Student: The target is the chloroplastic GCN5-related N-acetyltransferase 10 (GNAT10) of Arabidopsis thaliana: CASTESLTSLTQNNAAEIELKYLVSQHGWDVRRLNRDDEDEIRRVSLVQAEAFHIPLALFDDFFFMFFQAEVLSALLYKLKNSPPDRYACLVAEQTSETETLSSSSVVGVVDVTAQTESSVLRYFPGVEEYLYVSGLAVSKSQRRKKMASTLLKACDVLCYLWGFKLLALRAYEDDAAARNLYSNAGYSVVETDPLWTSTWIGRKRRVLMSKRFS

The starting binder is an antibody Fv: VH: EVQLVESGGGLVQPGGSLRLSCAASGFTFSDYYIHWVRQAPGKGLEWVAYISSSGSYTYYADSVKGRFTISADTSKNTAYLQMNSLRAEDTAVYYCAREWELPDAFDIWGQGTLVTVSS VL: DIQMTQSPSSLSASVGDRVTITCRASQSISSYLAWYQQKPGKAPKLLIYAASSLQSGVPSRFSGSRSGTDFTLTISSLQPEDFATYYCQQSYSTPYTFGQGTKVEIK

Predicted starting complex, target first:
């Protein structure tokens, strides 16, 4: 097994190669890392995420959506600037093209993958010191039921292998049956449901910790 | 009521052509990928090709690439497999099957149509 | 291409027996594995998806499990209608591939 320094060097070479190549290409979807030098792509990604997670309000919704999107964009920019390339990736899905490269406006699905060491997860996995956390999975409404989300999750598996991690983890809302089924079909298993006291009025629902191990 | 029905099989000489049809009913055709899977007499299952729900993406097994073409007509809820330059080893029962994002598996299959390639 | 190797190729068992069929992938396929049952002259029928999830309408005596690249289909108490050939299939990457099949015969 390679040393930590050797794995870091290998990971940086793989990260550069990954930025130049698709991680997964199937079902008509190409999944790659977000191009951090493409300002229009970054904005498109923030829009896809904002549309997926925005809770519409009865009044002035367009106004509040703009603020929400700005916060999503700011968080994305922070992560891109401040995270090592082998510990964070924003993965994007675009439609496979036979004849030409599509513009940054072609991005229709996204997911974030972040290396973490939170004890709230690690306490269930003796011997595991860090894991990859999957978050922010979002698919454009017009592209649902077309295998994009499952293809994005397969790309997370590829990153897990390439970065040398043995555990993927995520949280899904307890009442989101579609998301839980998606993750279950992708091989994630329930580890823990959030305590009941974490439920709050409008903005906080109970979540289920789910994980996927690789041996 | 959810069904896939294959048709178009038959006896053909080596080098000949056939077109198989897979007619769908009881579900929204444009939500699913359609696959062709074949089974030679007394043998196991072999994946052949698929077409994406939009019709814009196709993929073929190496054994048929360049000879077979999958297509779909969403207005007729029907997928097609055009088989050209047929060989004896293409003799099989051809099934069509649907695949949805969840589960990532073939939940509905047709009854199959037999293609025999013989001199 | 990912090769799926099933074992055994055939087996004979009595009604009520516990039957286990294994399938090994040539590389990691995560949990993207399905099990199918095929009776003579019929199309395959989906039993298990995502390695361990039971398809609607399939009896609970069928179960699936995964250990690394090894996958197992178990029939906890074999019934007369379970005489069939069973196939595993990976859906992790194209081309999708099937195991060679396991024929289960009732004594």
């Amino acid at each position: 097994c390679a040393s930590t320094e050797s794995l870091t060097s290998l990971t940086q070479n793989n990260a550069a190669e990954i930025e130049l190549k698709y991680l997964v290409s199937q079902h008509g979807w190409d999944v790659r890392r977000l191009n951090r030098d493409d300002e229009d792509e970054i904005r498109r990604v923030s829009l896809v995420q904002a549309e997926a997670f925005h809770i519409p309000l009865a009044l002035f919704d367009d106004f509040f959506f703009m603020f929400f999107q700005a916060e999503v964009l700011s968080a994305l920019l922070y992560k891109l600037k401040n995270s090592p390339p082998d510990r964070y990736a924003c993965l994007v899905a675009e439609q496979t093209s036979e004849t030409e490269t599509l513009s940054s406006s072609s991005v229709v699905g996204v997911v974030d993958v972040t290396a973490q060491t939170e004890s709230s997860v690690l306490r269930y996995f003796p011997g595991v010191e860090e894991y990859l956390y999957v978050s922010g999975l979002a698919v454009s409404k017009s592209q649902r039921r077309k295998k994009m989300a499952s293809t994005l999750l397969k790309a997370c598996d590829v990153l897990c292998y390439l970065w040398g991690f043995k555990l993927l983890a995520l949280r899904a809302y307890e009442d989101d049956a579609a998301a839980r089924n998606l993750y279950s079909n992708a091989g994630y298993s329930v580890v823990e449901t959030d305590p009941l006291w974490t439920s709050t009025w409008i903005g906080r629902k109970r979540r289920v910790l789910m994980s996927k191990r690789f041996s | 009521e959810v069904q896939l029905v294959e048709s178009g099989g038959g006896l053909v000489q080596p080098g000949g052509s056939l077109r198989l049809s897979c007619a769908a009913s009881g579900f929204t055709f444009s939500d699913y990928y359609i696959h062709w899977v074949r089974q030679a007499p007394g043998k196991g299952l072999e994946w052949v090709a698929y077409i994406s729900s939009s019709g814009s993406y196709t993929y073929y097994a190496d054994s048929v690439k360049g000879r077979f073409t999958i297509s779909a007509d969403t207005s007729k809820n029907t997928a097609y497999l055009q088989m050209n330059s047929l060989r004896a080893e293409d003799t099989a029962v051809y099934y069509c099957a649907r695949e949805w994002e969840l589960p990532d598996a073939f939940d509905i299959w047709g009854q199959g149509t037999l293609v025999t390639v013989s001199s | 291409d990912i090769q799926m190797t099933q074992s055994p190729s055939s087996l004979s068992a009595s009604v009520g027996d516990r039957v286990t069929i294994t399938c090994r992938a040539s590389q990691s396929i995560s949990s993207y594995l399905a099990w199918y049952q095929q009776k003579p002259g019929k199309a395959p029928k989906l039993l298990i998806y995502a390695a361990s999830s039971l398809q609607s309408g399939v009896p609970s005596r069928f179960s699936g499990s995964r250990s690394g690249t090894d996958f197992t289909l178990t029939i906890s108490s074999l019934q007369p209608e379970d005489f069939a050939t069973y196939y595993c299939q990976q859906s992790y990457s194209t081309p999708y591939t099937f195991g060679q099949g396991t024929k289960v015969e009732i004594k």

How does it sit on the target?

Tutor: The prediction cannot place it with confidence. Nothing here is measured in a lab: both the structures and the effects of mutations are computed. Numbering is sequential along each chain, and binder residues are marked heavy or light.

Student: What does light S31->D in CDR-L1 do?

Tutor: Predicted affinity is just as poor. Neither serine nor aspartate gives a reliable placement, so there are no contacts to compare. The start remains the template, the design on which the next variant is built.

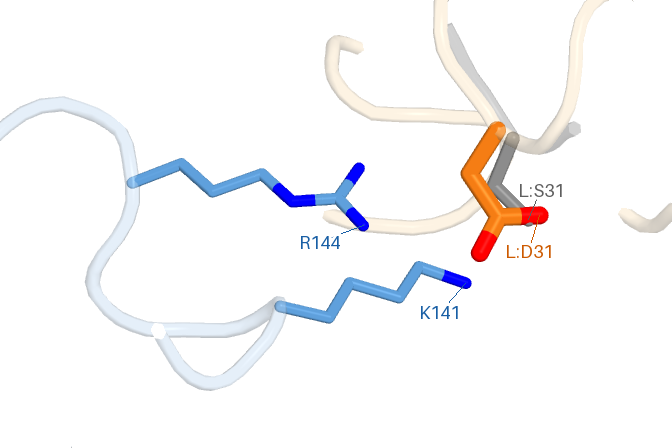
Light S31->D near target K141 and R144, with the old binder laid onto the new pose, the old side chain gray, the new one orange and target residues blue. In every panel, a dashed line is a polar contact in that particular model; a bond that most other predictions lack is treated as absent in the text.

Student: And light Y96->W in CDR-L3?

Tutor: The modelled interaction gets stronger. The binder now takes a defined position, with light W96 against target Q26 and H27. The broader indole ring plausibly offers enough surface to settle it there. This variant becomes the template.

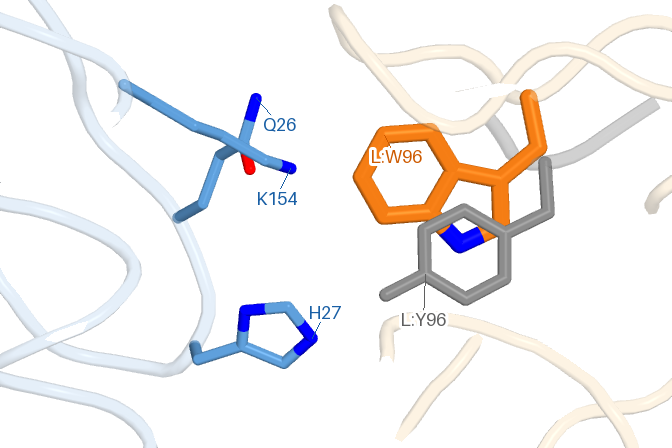
Light Y96->W with target Q26, H27 and K154.

Student: What about heavy S52->Y in CDR-H2 with light W96->Y?

Tutor: The pair is predicted to be very damaging. Heavy S52 has no stable contact to lose, but the reversion removes the tryptophan beside target Q26 and H27, and the placement becomes uncertain. The heavy mutation's own effect cannot be separated out.

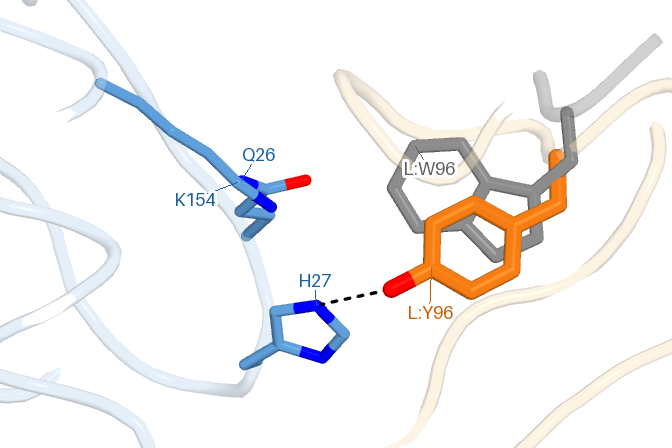
Light W96->Y with target Q26, H27 and K154.

Student: Suppose heavy L102->M in CDR-H3 accompanies light W96->Y.

Tutor: Predicted affinity is lower. In the template, heavy L102 rests against target K146 and L182. Methionine is also hydrophobic, but this variant has no dependable pose to show how it fits, and the reversion could account for the loss.

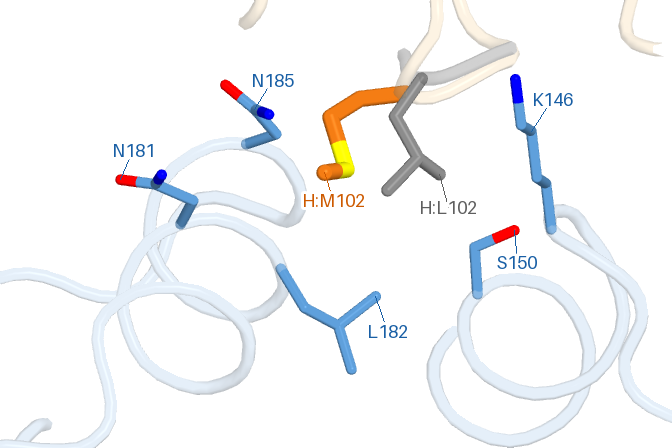
Heavy L102->M among target K146, S150, N181, L182 and N185.

Student: How do light S91->H and W96->Y fare, both in CDR-L3?

Tutor: The modelled interface deteriorates sharply and loses its defined arrangement. Light S91 hydrogen-bonds to target K154 through its backbone, so a larger side chain has no obvious way to help that bond. The tryptophan is missing again, too.

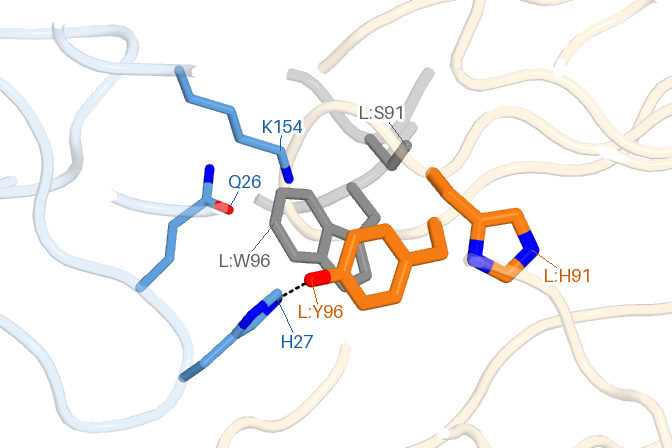
Light W96->Y and S91->H with target Q26, H27 and K154.

Student: And light S30->D in CDR-L1 with light W96->Y?

Tutor: They are strongly disfavored by the calculation, and no clear pose remains. Light S30 hydrogen-bonds to target D157 and K212 and touches F214. Aspartate might suit the lysine yet repel target D157, though the reversion confounds that reading.

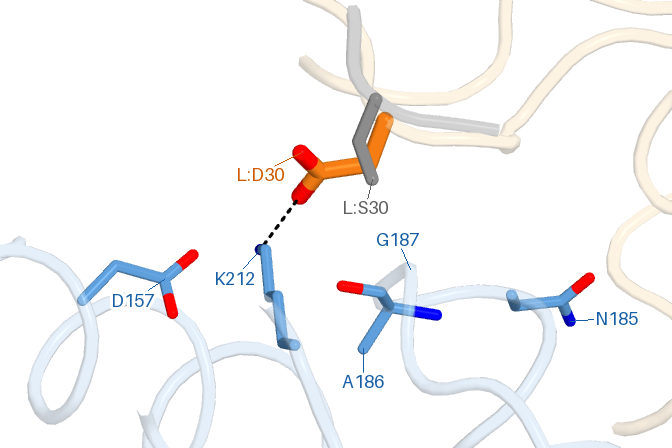
Light S30->D with target D157, N185, A186, G187 and K212, the old binder laid onto the new pose.

Student: What happens with heavy L102->F and light W96->Y?

Tutor: The modelled interaction gets much weaker. A rigid ring replaces the leucine lying against target K146 and L182, but the docking is too uncertain to reveal any crowding. Every reversion so far loses the pose, suggesting that this template depends on light W96.

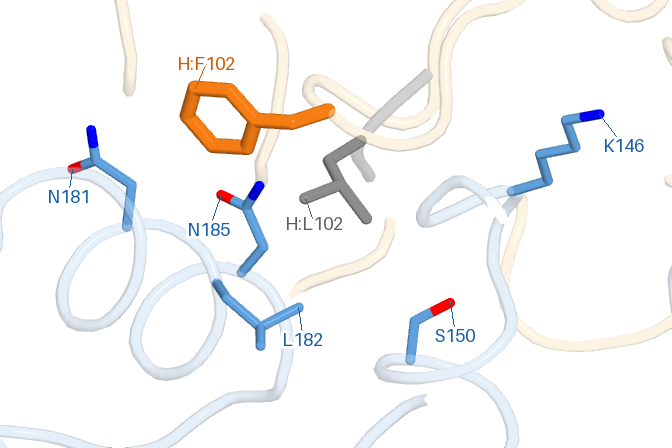
Heavy L102->F among target K146, S150, N181, L182 and N185.

Student: What about light Y92->W in CDR-L3?

Tutor: Predicted affinity is much higher. The tyrosine offers only a backbone hydrogen bond to target Q26. Tryptophan keeps it, adds another to target K154, and lies across K154, D157, V158 and Y161 on a target helix. Its wide ring probably covers the valine, the tyrosine and the lysine's carbon chain more effectively.

The heavy chain adjusts too. Heavy Y33 gains a bond to the target K146 backbone, heavy Y57 meets target H27, heavy E99 trades target H27 for K147, and heavy L102 leaves target K146. The new template carries both light W92 and W96.

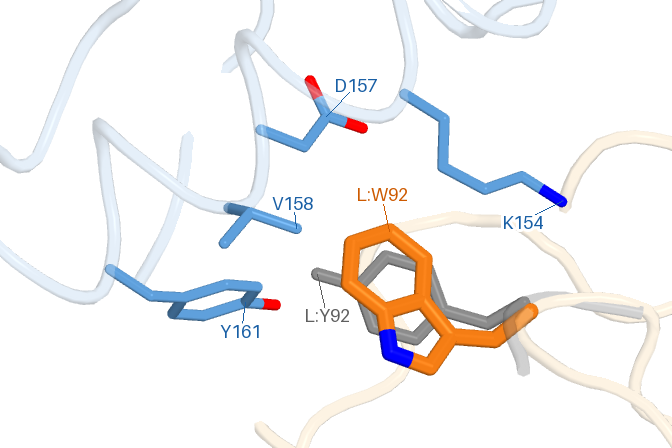
Light Y92->W with target K154, D157, V158 and Y161.

Student: Take heavy Y33->W in CDR-H1, with light W92->Y and W96->Y.

Tutor: The modelled interface deteriorates greatly, although a pose survives. Heavy W33 still touches target H27 and K147, exchanging the tyrosine's bonds to the target H27 and K146 backbones for one to R145. Light Y96 still meets target H27. Light Y92 keeps its backbone bonds but loses the helix packing, a likely contributor, and light S28 also loses target Y161.

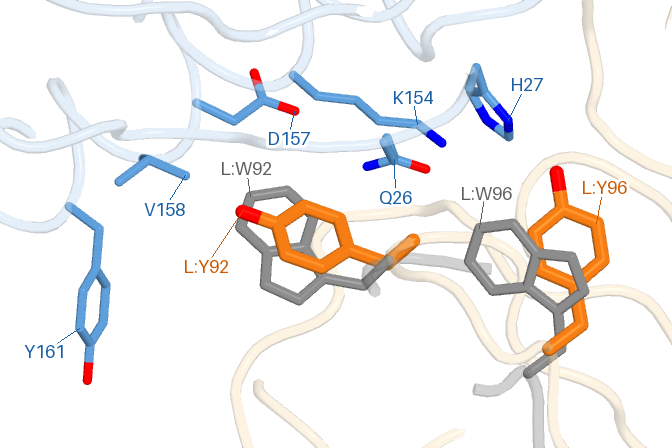
Light W92->Y and W96->Y with target Q26, H27, K154, D157, V158 and Y161.

Student: And heavy E101->Y in CDR-H3, with light S30->H and W92->H?

Tutor: That variant is predicted to be highly damaging, with no trustworthy placement. It alters three contact points at once: heavy E101 at target R145 and K147, light S30 at target D157, Y161 and K212, and light W92 on the helix. Histidine probably covers less than tryptophan, but no single mutation can be blamed.

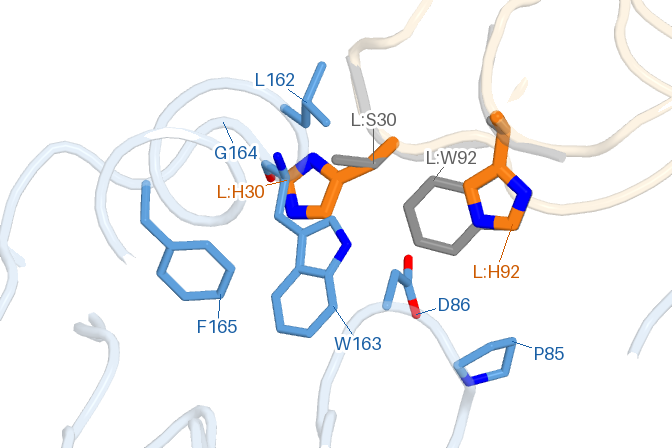
Light S30->H and W92->H with target P85, D86, L162, W163, G164 and F165, the old binder laid onto the new pose.

Student: How about light S30->Y, W92->Y and W96->Y?

Tutor: Predicted affinity is far lower, and the binder no longer settles. Tyrosine may be too large for the polar spot that serine occupies by target D157 and K212, but losing both tryptophans could be enough.

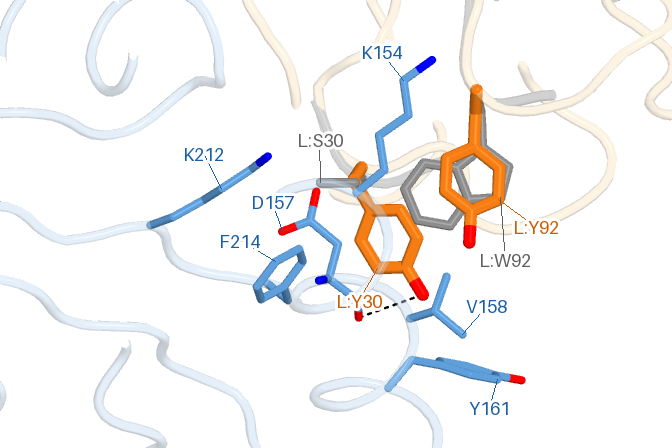
Light S30->Y and W92->Y with target K154, D157, V158, Y161, K212 and F214.

Student: What if light S91->Y joins light W92->Y and W96->Y?

Tutor: The calculation heavily disfavors it, leaving the pose unresolved. In the template, the backbones of light S91 and W92 both hold target K154. Added bulk could distort that stretch of loop, while the reversion at light 92 removes the indole covering the helix.

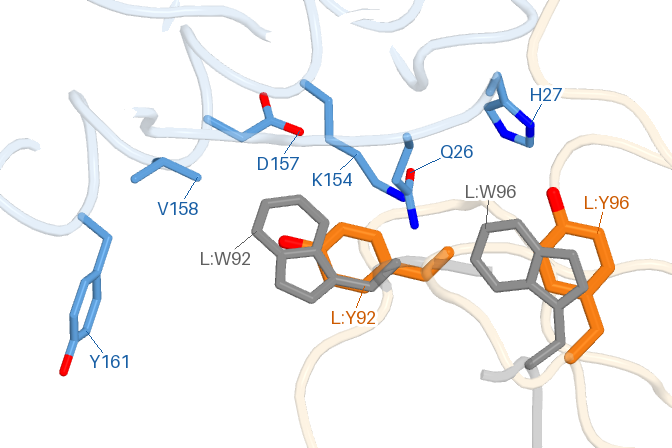
Light W92->Y and W96->Y beside target Q26, H27, K154, D157, V158 and Y161.

Student: And heavy W100->Y in CDR-H3, with light W92->Y and W96->Y?

Tutor: The modelled interaction gets far weaker, again without a reliable pose. Heavy W100 bonds to target K147 through its backbone, which tyrosine could also do. The light reversions are therefore the likelier cause, though they are not isolated. The template stays unchanged.

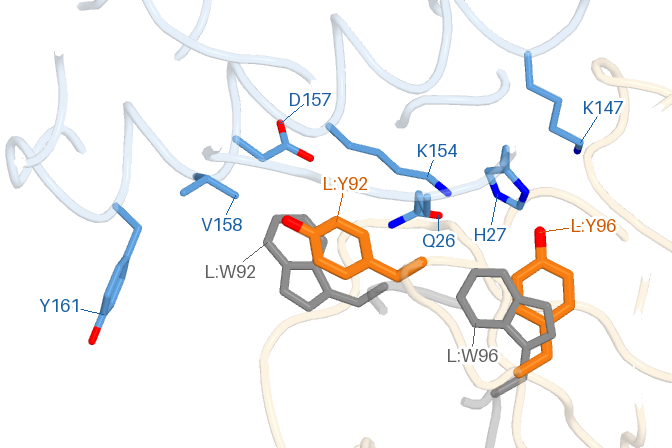
Light W92->Y and W96->Y with target Q26, H27, K147, K154, D157, V158 and Y161.

Student: What comes of heavy S52->D, E101->D and D104->E, with light W96->Y?

Tutor: Together they are predicted to be slightly advantageous. In CDR-H3, the shorter heavy D101 gives up target R145, adds packing and a hydrogen bond at K147, and bonds to S150. The longer heavy E104 keeps the salt bridges to target K147 and K154 and also reaches S150. These acids may fit the basic patch better at their new lengths.

Heavy D52, like the serine, makes no lasting contact, and heavy Y33 and Y50 lose bonds to the target H27 backbone. Light Y96 touches target H27 as the tryptophan does, so light W96 seems dispensable in this setting, with light W92 present. All four mutations enter the template.

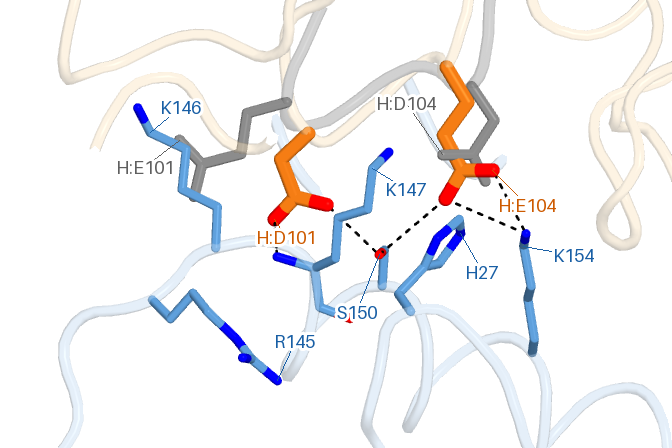
Heavy E101->D and D104->E with target H27, R145, K146, K147, S150 and K154.

Student: What about heavy L102->M with light S93->D in CDR-L3?

Tutor: The modelled interface deteriorates. Methionine keeps the leucine's contacts with target S150, N185 and A186 but loses L182. Light D93 rests on target Q26, which serine only grazes. Elsewhere, hydrogen bonds to target H27 appear, while one to K147 and one to Y161 vanish. These mixed changes do not clearly explain the result, and the template stands.

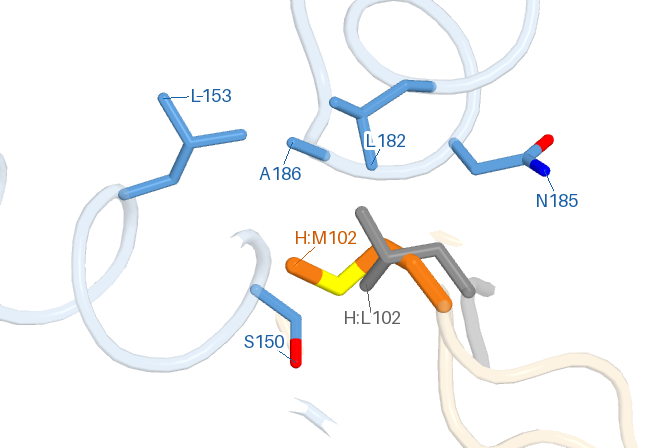
Heavy L102->M with target S150, L153, L182, N185 and A186.

Student: And heavy L102->M with light S28->T and Y32->W in CDR-L1?

Tutor: The modelled interface improves slightly. Light Y32 touches only target K154, whereas tryptophan spans target S150, K154 and A186 and hydrogen-bonds to D157, presumably through its ring NH. Heavy M102 keeps the leucine's packing and adds target A149, but drops a backbone bond to N185. Light T28 meets target Y161 just as serine does.

Meanwhile, heavy D101 loses its bond to target S150, and heavy E104 its salt bridge to target K147. Light W32 is a plausible source of the gain, especially as the other methionine variants lose ground, but nothing isolates it. This becomes the template.

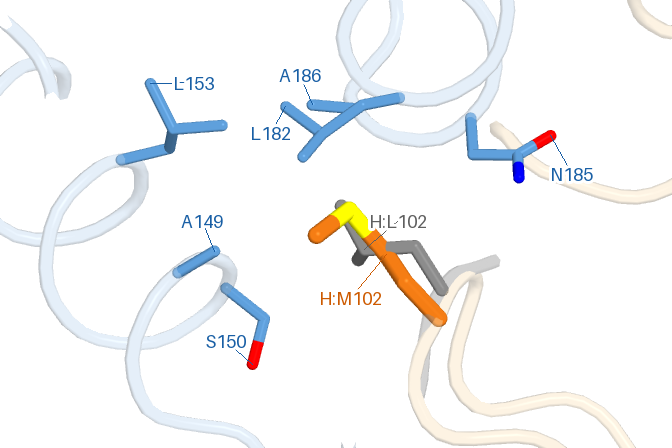
Heavy L102->M with target A149, S150, L153, L182, N185 and A186.

Student: What does light S53->L in CDR-L2 do?

Tutor: It is predicted to be tolerated, with essentially no change. Leucine leans on target S184, which serine scarcely reaches, and light-chain contacts appear with target S3 and L7. A small polar partner probably offers leucine little hydrophobic reward. The mutation is not kept.

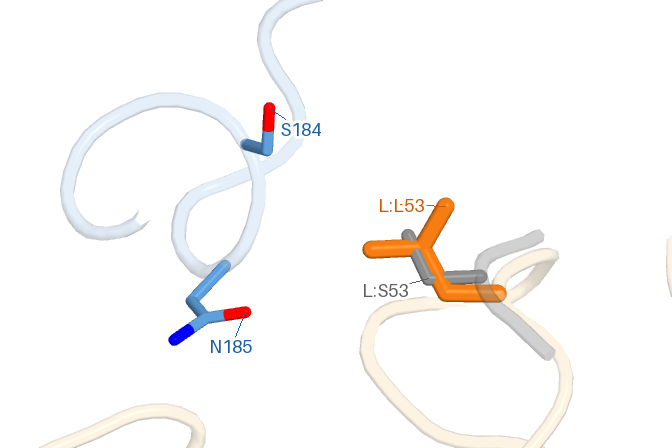
Light S53->L with target S184 and N185.

Student: Which design is best overall?

Tutor: The one with heavy S52->D, E101->D, L102->M and D104->E, and light S28->T, Y32->W and Y92->W. Its interface is confidently modelled, and its predicted affinity is far higher than the start's: VH: EVQLVESGGGLVQPGGSLRLSCAASGFTFSDYYIHWVRQAPGKGLEWVAYIDSSGSYTYYADSVKGRFTISADTSKNTAYLQMNSLRAEDTAVYYCAREWDMPEAFDIWGQGTLVTVSS VL: DIQMTQSPSSLSASVGDRVTITCRASQTISSWLAWYQQKPGKAPKLLIYAASSLQSGVPSRFSGSRSGTDFTLTISSLQPEDFATYYCQQSWSTPYTFGQGTKVEIK

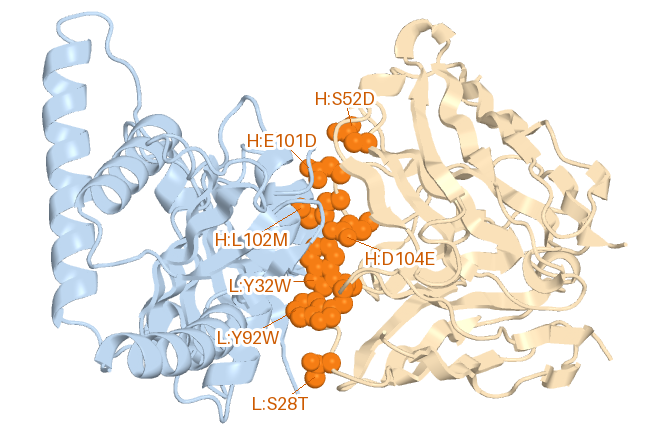
The whole final complex, with the target pale blue, the binder pale orange and side chains that differ from the start as orange spheres.

Student: So what does this target want from a binder?

Tutor: The predictions favor broad aromatic rings against the target helix running through S150, K154, D157 and V158. Tryptophan at light 92 has the clearest support, and tryptophan at light 32 is favored as part of a group. An aromatic at light 96 meets target H27: tryptophan helps the starting design, while tyrosine serves in the final one.

Around these, the favored design sets acids against basic residues, pairing heavy D31, E99 and E104 with target R145, K147 and K154 respectively. Heavy Y33 covers target K146 and K147, and heavy Y50 and Y57 meet target H27. Leucine or methionine at heavy 102 lies by target L182 and A186, and a small hydroxyl at light 30 bonds to target D157 and K212.

Above all, the predictions argue against giving up light W92. Bulky residues at light 30 or 91, aspartate at light 30 and phenylalanine at heavy 102 also warrant caution, though each appears only alongside the loss of a tryptophan. Extra contacts at the edge, as at light 53, need not raise predicted affinity.